The target, a DUF1579 domain-containing protein from Sphingomonadales: MILGAALGCMLASANGLAAEVNTDRLAPLRALVGEWRGESSAGRTLRISYRLIANDTVLVESWRSPSGRETMTVYHQDGSDLVATHYCAQGNQPRLRLGADRRDHRWHFFFRDATNLSTPRASHLHEFWIEPLDAGTMRRSETYTADGERSEESAVLKRIVPDPGA

The starting 65-residue minibinder: SSSSSSLSGLSRSEREEYEREDREFLEEALKRYQETREEMKALGYSESQIEEYDRAFEYLLLWFE

Folding the sequences together gives this model.
Amino acid sequence: MILGAALGCMLASANGLAAEVNTDRLAPLRALVGEWRGESSAGRTLRISYRLIANDTVLVESWRSPSGRETMTVYHQDGSDLVATHYCAQGNQPRLRLGADRRDHRWHFFFRDATNLSTPRASHLHEFWIEPLDAGTMRRSETYTADGERSEESAVLKRIVPDPGA
Amino acid sequence: SSSSSSLSGLSRSEREEYEREDREFLEEALKRYQETREEMKALGYSESQIEEYDRAFEYLLLWFE
Repeated sequence: MILGAALGCMLASANGLAAEVNTDRLAPLRALVGEWRGESSAGRTLRISYRLIANDTVLVESWRSPSGRETMTVYHQDGSDLVATHYCAQGNQPRLRLGADRRDHRWHFFFRDATNLSTPRASHLHEFWIEPLDAGTMRRSETYTADGERSEESAVLKRIVPDPGA
Repeated sequence: SSSSSSLSGLSRSEREEYEREDREFLEEALKRYQETREEMKALGYSESQIEEYDRAFEYLLLWFE
């Protein structure tokens, strides 16, 4: 009894660590794979695509303007964390981490650090969230900071599905 | 891996309310999925196009587990 309890505690600790490593934090985001179109709160037309790479261990989110300019955000698991790296047209690369509180059904990513950020006050993506409403509709929002001021732009996107019979 | 377990700072009644809200949100998402799926069939979408939509919904369900 006592010896079994002590052994169970050690095994529970090891099992707990294994459970943390085995959680696939990327799996729910696979719902986004495909093509999406929408309009931002500022009236911008948006086209976003999601695809899996690296043996399905990395999700690539690509934003494409009508002029063909592209930026992207790349998602992958790092232990128990889900990390997003944004490749910005401003030339910096913010790295964000999924927050723990998801009570509003939104996946919130919060700024951790960045490469090529000249000062902490330089303009960069500081926070964003994604809210899937169903398999074909999502809302999202991006917040940039510059010189201590926040600027938020949101969007509703719909999945692009090829024409019937195509 | 219930999202309720990540809410350890809440009372029991608060956790129960959050879990109810989460279920209601998922039920609405399921309803919209079923309606869209029927619309796709009525519009003549192929079986493979509908299957792609089905897979997206299956992954979405993991969002609420």

The site on the target combined a helical patch (Ala27 to Ala31), strand residues (Trp107, Glu131 to Asp134, Arg159) and loops around His105, Ala135 and Pro162. All structures were predicted by computer, and the outcomes were calculated from their interfaces rather than measured. Each round changed the parent sequence, meaning the best binder so far.

Round 1 tried Glu21Asp+Leu60Phe, one change in each binder helix. The starting design had no reliable pose from which to read contacts. The ranking hardly moved, and the parent sequence stayed. Phe60 lay against target Pro132, Leu133 and Asp134 without evident benefit, while Asp21 found no lasting partner.

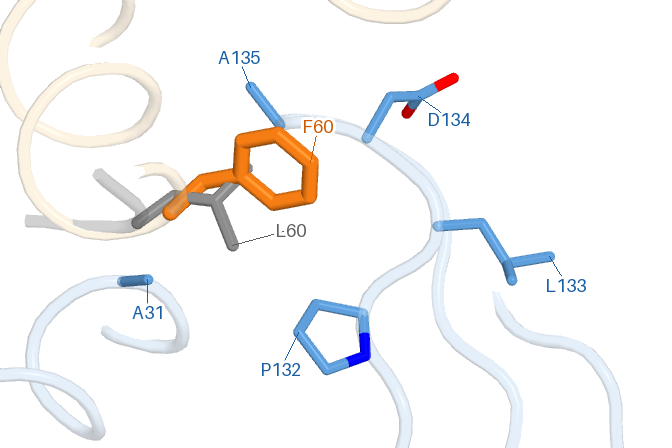
Leu60Phe near target Pro132, Leu133 and Asp134, with the old side chain gray, the new one orange and target residues blue. In every panel, a dashed line is a polar contact in that particular model; the discussion ignores those that don't recur across predictions.

Round 2 made Arg32Gly+Tyr53Phe+Trp63Phe in the helices of the same unplaced design. It ranked far higher and became the parent sequence. In helix 2, Phe53 met target Ala135, Gly136 and Arg159, and Phe63 nestled among target His105, Arg106, Trp107 and Pro132. Gly32, in helix 1, only grazed target Asp134. The smaller, wholly nonpolar rings may have fitted these patches better, and losing Arg32 may have relieved crowding, but the contributions could not be separated.

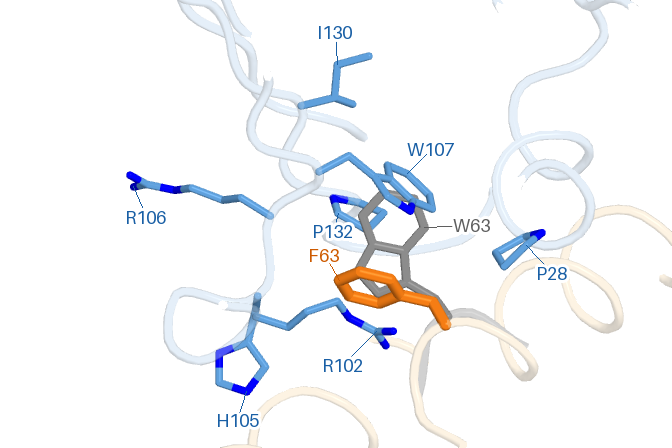
Trp63Phe among target His105, Arg106, Trp107 and Pro132.

Round 3 was Tyr18Leu+Leu60Phe. Tyr18, in helix 1, had rested on target Arg103, and Leu60 on target Pro132 and Asp134. The variant ranked far lower and could not be placed reliably. Since Phe60 had appeared harmless in round 1, losing a flat ring against arginine was a plausible cause, although that earlier parent had no settled pose to lose.

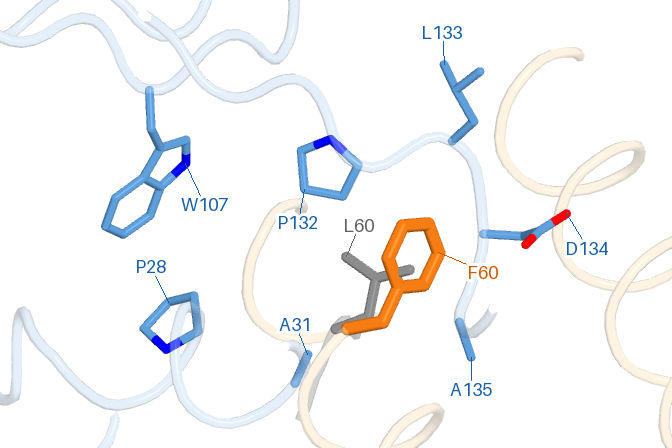
Leu60Phe beside target Trp107, Pro132 and Asp134.

Round 4 put Ser2Glu+Ser3Arg into the N-terminal loop, where neither serine had a regular target partner. This ranked higher and was carried forward. Glu2 formed a salt bridge with target Arg25, while Arg3 made no consistent contact, so charge pairing at the rim may have explained the gain.

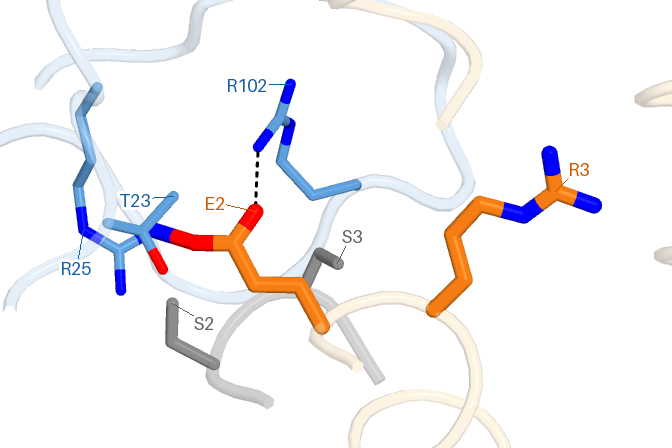
Ser2Glu+Ser3Arg with target Thr23, Arg25 and Arg102.

Round 5 tested Leu43Val+Tyr59Arg. Leu43, in helix 1, had brushed target Pro164; Tyr59, in helix 2, had covered target Arg30 and Ala31 and hydrogen-bonded to that arginine. The pair ranked much lower, with no dependable pose. Placing one positive charge beside another probably compounded the loss of the ring.

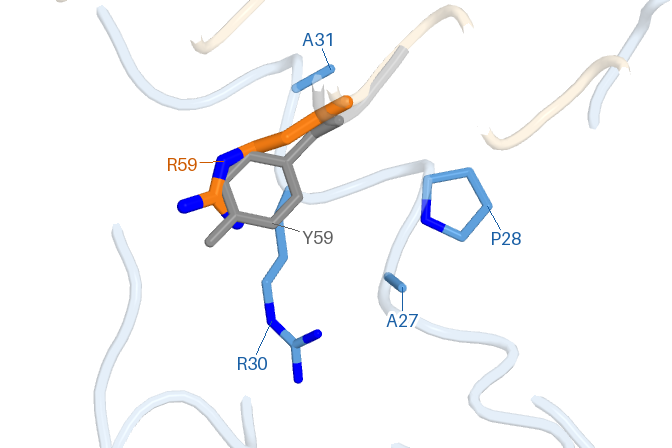
Tyr59Arg by target Ala27, Pro28, Arg30 and Ala31.

In round 6, Tyr18Ile+Phe53Gln replaced the ring on target Arg103 and the one on target Ala135, Gly136 and Arg159. The ranking fell steeply, and no clear binding mode remained. Presumably branched isoleucine, polar glutamine or both were poor substitutes for an aromatic face.

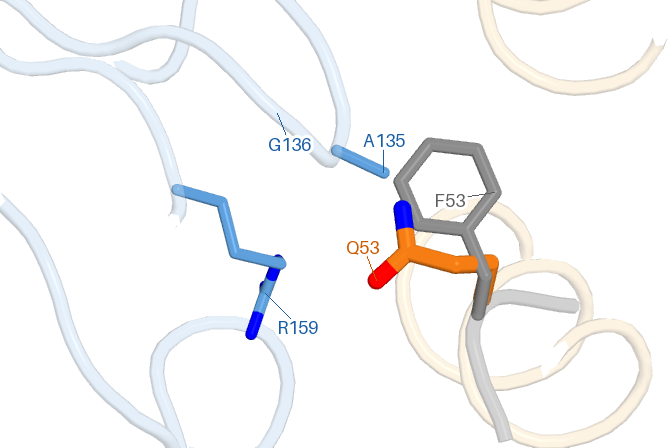
Phe53Gln overlaid on the earlier pose, near target Ala135, Gly136 and Arg159.

Round 7 combined Tyr45Leu+Phe53Arg+Tyr59Trp. Tyr45, in the loop between the helices, had touched target Val161 and Pro164 and hydrogen-bonded to the backbone of target Pro162. Phe53 had adjoined target Arg159, and Tyr59 target Arg30. This ranked far lower, leaving the placement uncertain. Repulsion between Arg53 and target Arg159 was one possible cause, and loss of both tyrosine hydroxyls another.

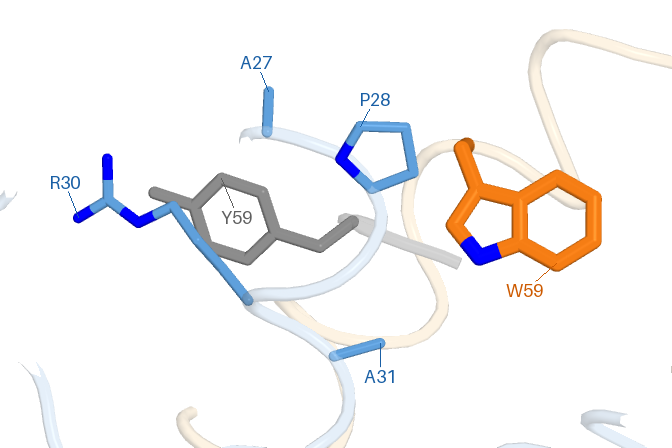
Tyr59Trp overlaid on the earlier pose, near target Arg30 and Ala31.

Round 8, Tyr18Ala+Leu60Val, shortened the side chains lying on target Arg103 and on target Pro132 and Asp134. It ranked well below the parent sequence and gave no trustworthy pose. The smaller residues may have failed to reach those surfaces.

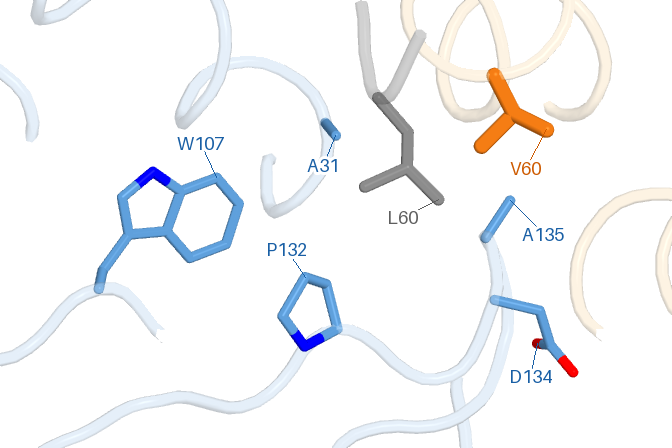
Leu60Val overlaid on the earlier pose, near target Pro132 and Asp134.

Round 9 introduced Glu2Tyr+Phe63Glu. Glu2 had paired with target Arg25, and Phe63 had sat among target Arg102, His105, Arg106, Trp107 and Pro132. The result ranked far lower. Yet Glu63 made a salt bridge to target Arg102, hydrogen-bonded to target Trp107 and touched target Pro28, while Tyr2 reached target Arg102 and binder Phe64 met target His105. These contacts apparently could not repay the lost ring packing and the cost of stripping water from a carboxylate.

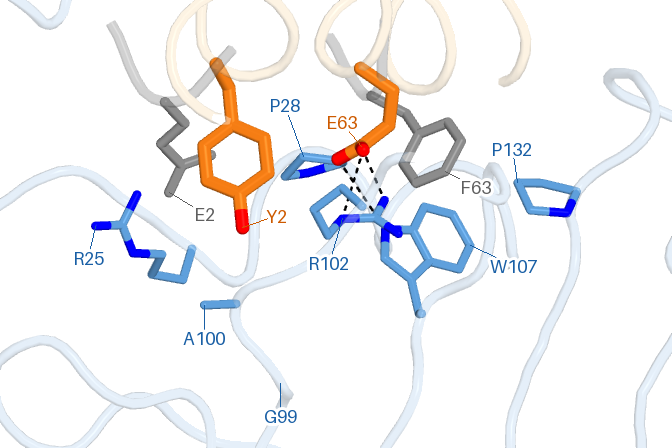
Glu2Tyr+Phe63Glu with target Arg25, Pro28, Arg102 and Trp107.

Round 10 made Asp22Asn+Phe25Tyr in helix 1. Asp22 had hydrogen-bonded to target His105, and Phe25 had contacted target His105, Glu131, Pro132 and Leu133. The variant ranked higher and took over as parent sequence. Both new residues leaned on target His105, and Tyr25 hydrogen-bonded to target Glu131. Binder Leu10 also gained contact with target Arg103, and Tyr18 with target Arg102 and His105. The added hydroxyl, a closer fit along this loop, or both may have helped.

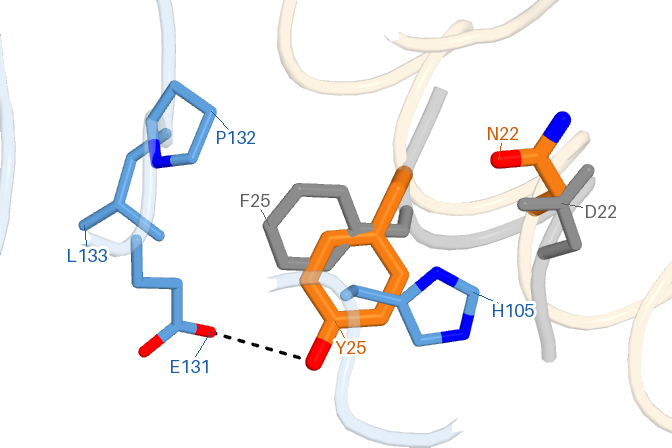
Asp22Asn+Phe25Tyr beside target His105, Glu131, Pro132 and Leu133.

Round 11 tried Ser1Gln+Leu62Tyr+Phe63Tyr. Ser1 had no stable partner, Leu62 had lain on target Ala27 and Pro28, and Phe63 had occupied its patch by target Trp107, with a backbone hydrogen bond to target Arg102. A far lower ranking followed, without a credible pose. These snug positions may have lacked room for a bigger residue or an extra hydroxyl.

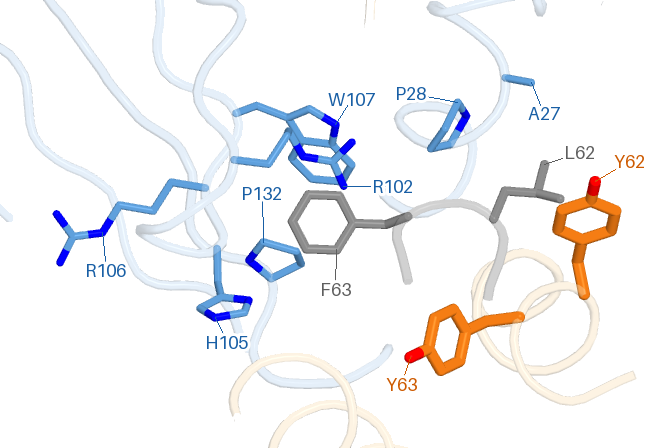
Leu62Tyr+Phe63Tyr overlaid on the earlier pose, near target Ala27, Pro28 and Trp107.

Round 12 was Glu2Leu+Ala56Ser. By then Glu2 had no persistent target contact, while Ala56, in helix 2, touched target Ala31. The design ranked much lower and lost its defined placement. Serine may have weakened the helix or this small nonpolar contact, but the contacts alone did not explain so large a drop.

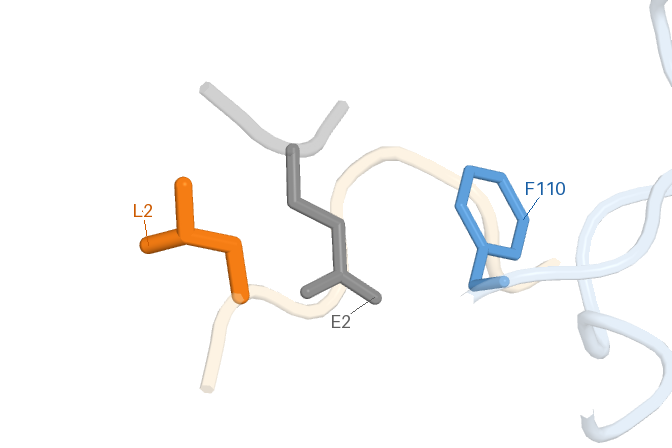
Glu2Leu overlaid on the earlier pose, with target Phe110.

Round 13 brought Phe57His+Leu61Lys into helix 2. Phe57 had rested on target Ala135, and Leu61 had no regular partner on the target. This ranked far lower. The binder adopted a different pose, with His57 against target Arg30 and Lys61 still unengaged. Making both positions polar may have disturbed the interface or the binder's own packing.

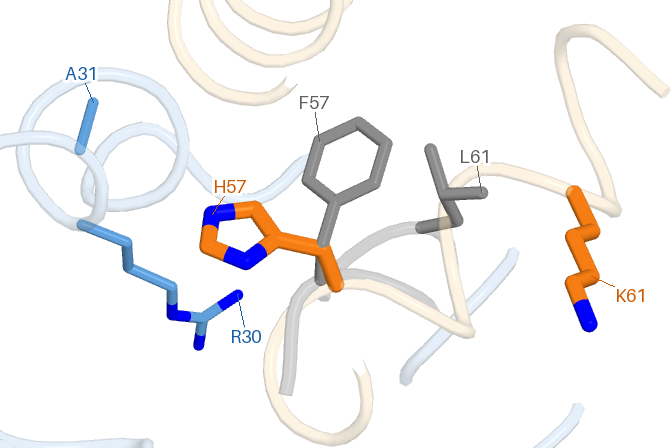
Phe57His+Leu61Lys near target Arg30 and Ala31, with the old binder overlaid on the new pose.

In round 14, Tyr45Phe+Phe53Lys+Ala56Lys altered residues facing target Pro162, Arg159 and Ala31, respectively. The ranking dropped sharply, and no reliable complex emerged. Possible causes included the missing Tyr45 hydroxyl, a lysine near an arginine, and a long side chain where alanine had fitted.

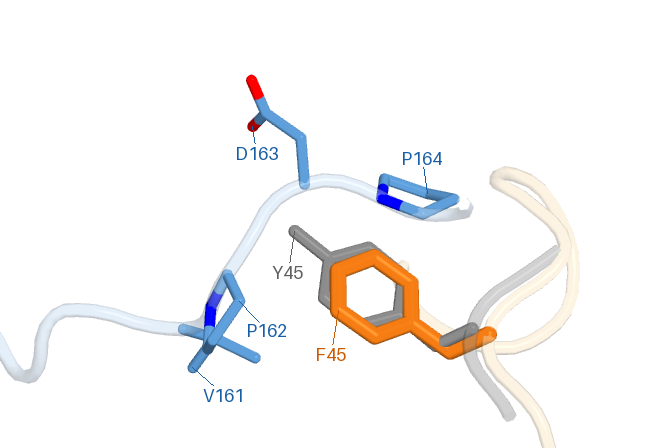
Tyr45Phe overlaid on the earlier pose, along target Val161 to Pro164.

Round 15 paired Tyr45His+Phe64Leu. Tyr45 had lain along target Val161, Pro162 and Pro164, whereas Phe64 only skimmed target Pro132. It ranked far lower, with its pose unresolved. Histidine may have been too short to keep the hydrogen bond to the target backbone, though a role for Phe64 was not excluded.

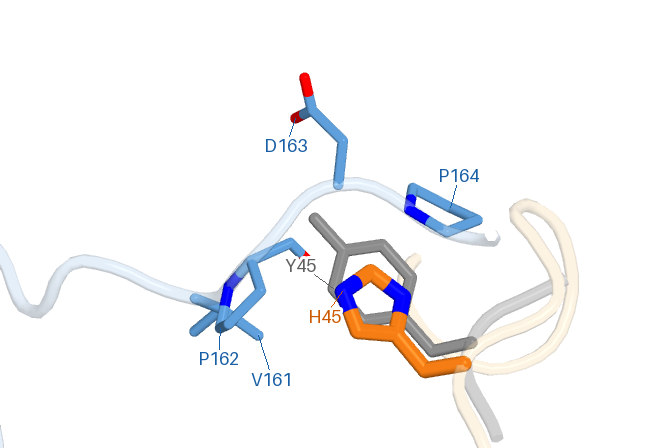
Tyr45His overlaid on the earlier pose, along target Val161 to Pro164.

Round 16 tested Tyr25Arg+Ala29Gly+Phe57Asn. Tyr25 had engaged target His105 and Glu131, Ala29 target Asp134, and Phe57 target Ala135. The variant ranked much lower and had no convincing placement. Removing two rings while putting flexible glycine into a helix probably cost both packing and stability.

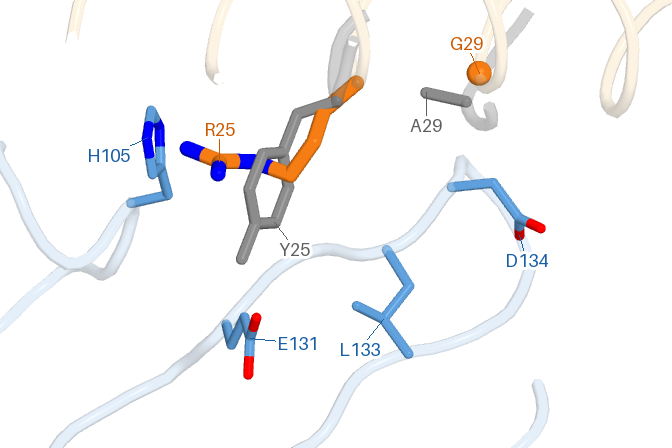
Tyr25Arg+Ala29Gly overlaid on the earlier pose, near target His105, Glu131 and Asp134.

Round 17, Tyr45His+Phe57His, changed the rings on the target's Pro162 loop and Ala135. It ranked far lower, again without a firm pose. Smaller, more polar rings likely covered these surfaces poorly, although neither change was tested alone.

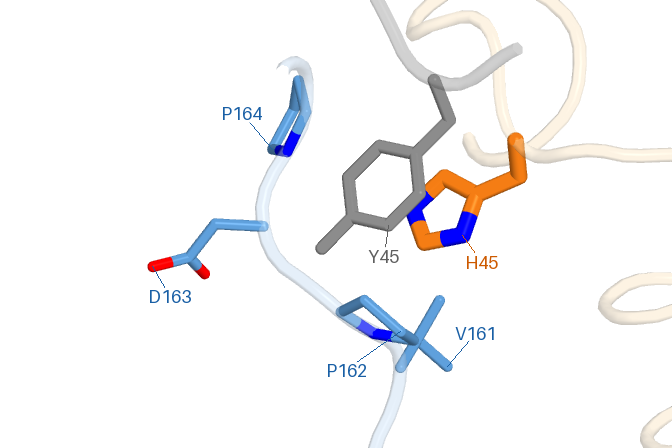
Tyr45His overlaid on the earlier pose, beside target Val161, Pro162 and Pro164.

The best design came from round 10. It carried Ser2Glu+Ser3Arg+Asp22Asn+Phe25Tyr+Arg32Gly+Tyr53Phe+Trp63Phe, ranked far higher than the start and had a confidently predicted interface.

Its sequence: SERSSSLSGLSRSEREEYERENREYLEEALKGYQETREEMKALGYSESQIEEFDRAFEYLLLFFE

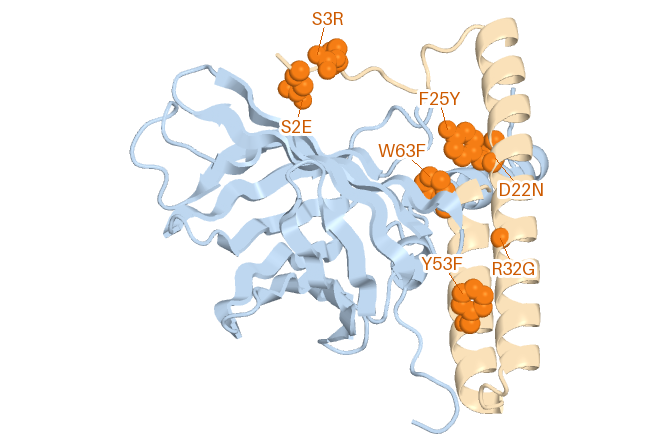
The final complex, with the target pale blue, the binder pale orange and side chains differing from the start as orange spheres.

For this target, the predictions favored a largely nonpolar face on helix 2: phenylalanine at 63 against target Trp107 and Pro132, phenylalanines at 53 and 57 around target Ala135, and leucine at 60 on target Pro132 and Asp134. Small Ala56, aromatic Tyr59 and aliphatic Leu62 covered the target's helical patch.

Around that face, they favored tyrosines with polar partners in reach: Tyr18 along target Arg102, Arg103 and His105, Tyr25 bonding to target Glu131, and Tyr45 bonding to the backbone of target Pro162. Binder Glu21 and Asn22 met target His105, and Glu14 paired with target Arg103.

They disfavored designs that put charged or polar residues on the nonpolar face, placed positive charges near target Arg30 or Arg159, or replaced those tyrosines. Because changes always came in groups, the preference at any single position remained an inference.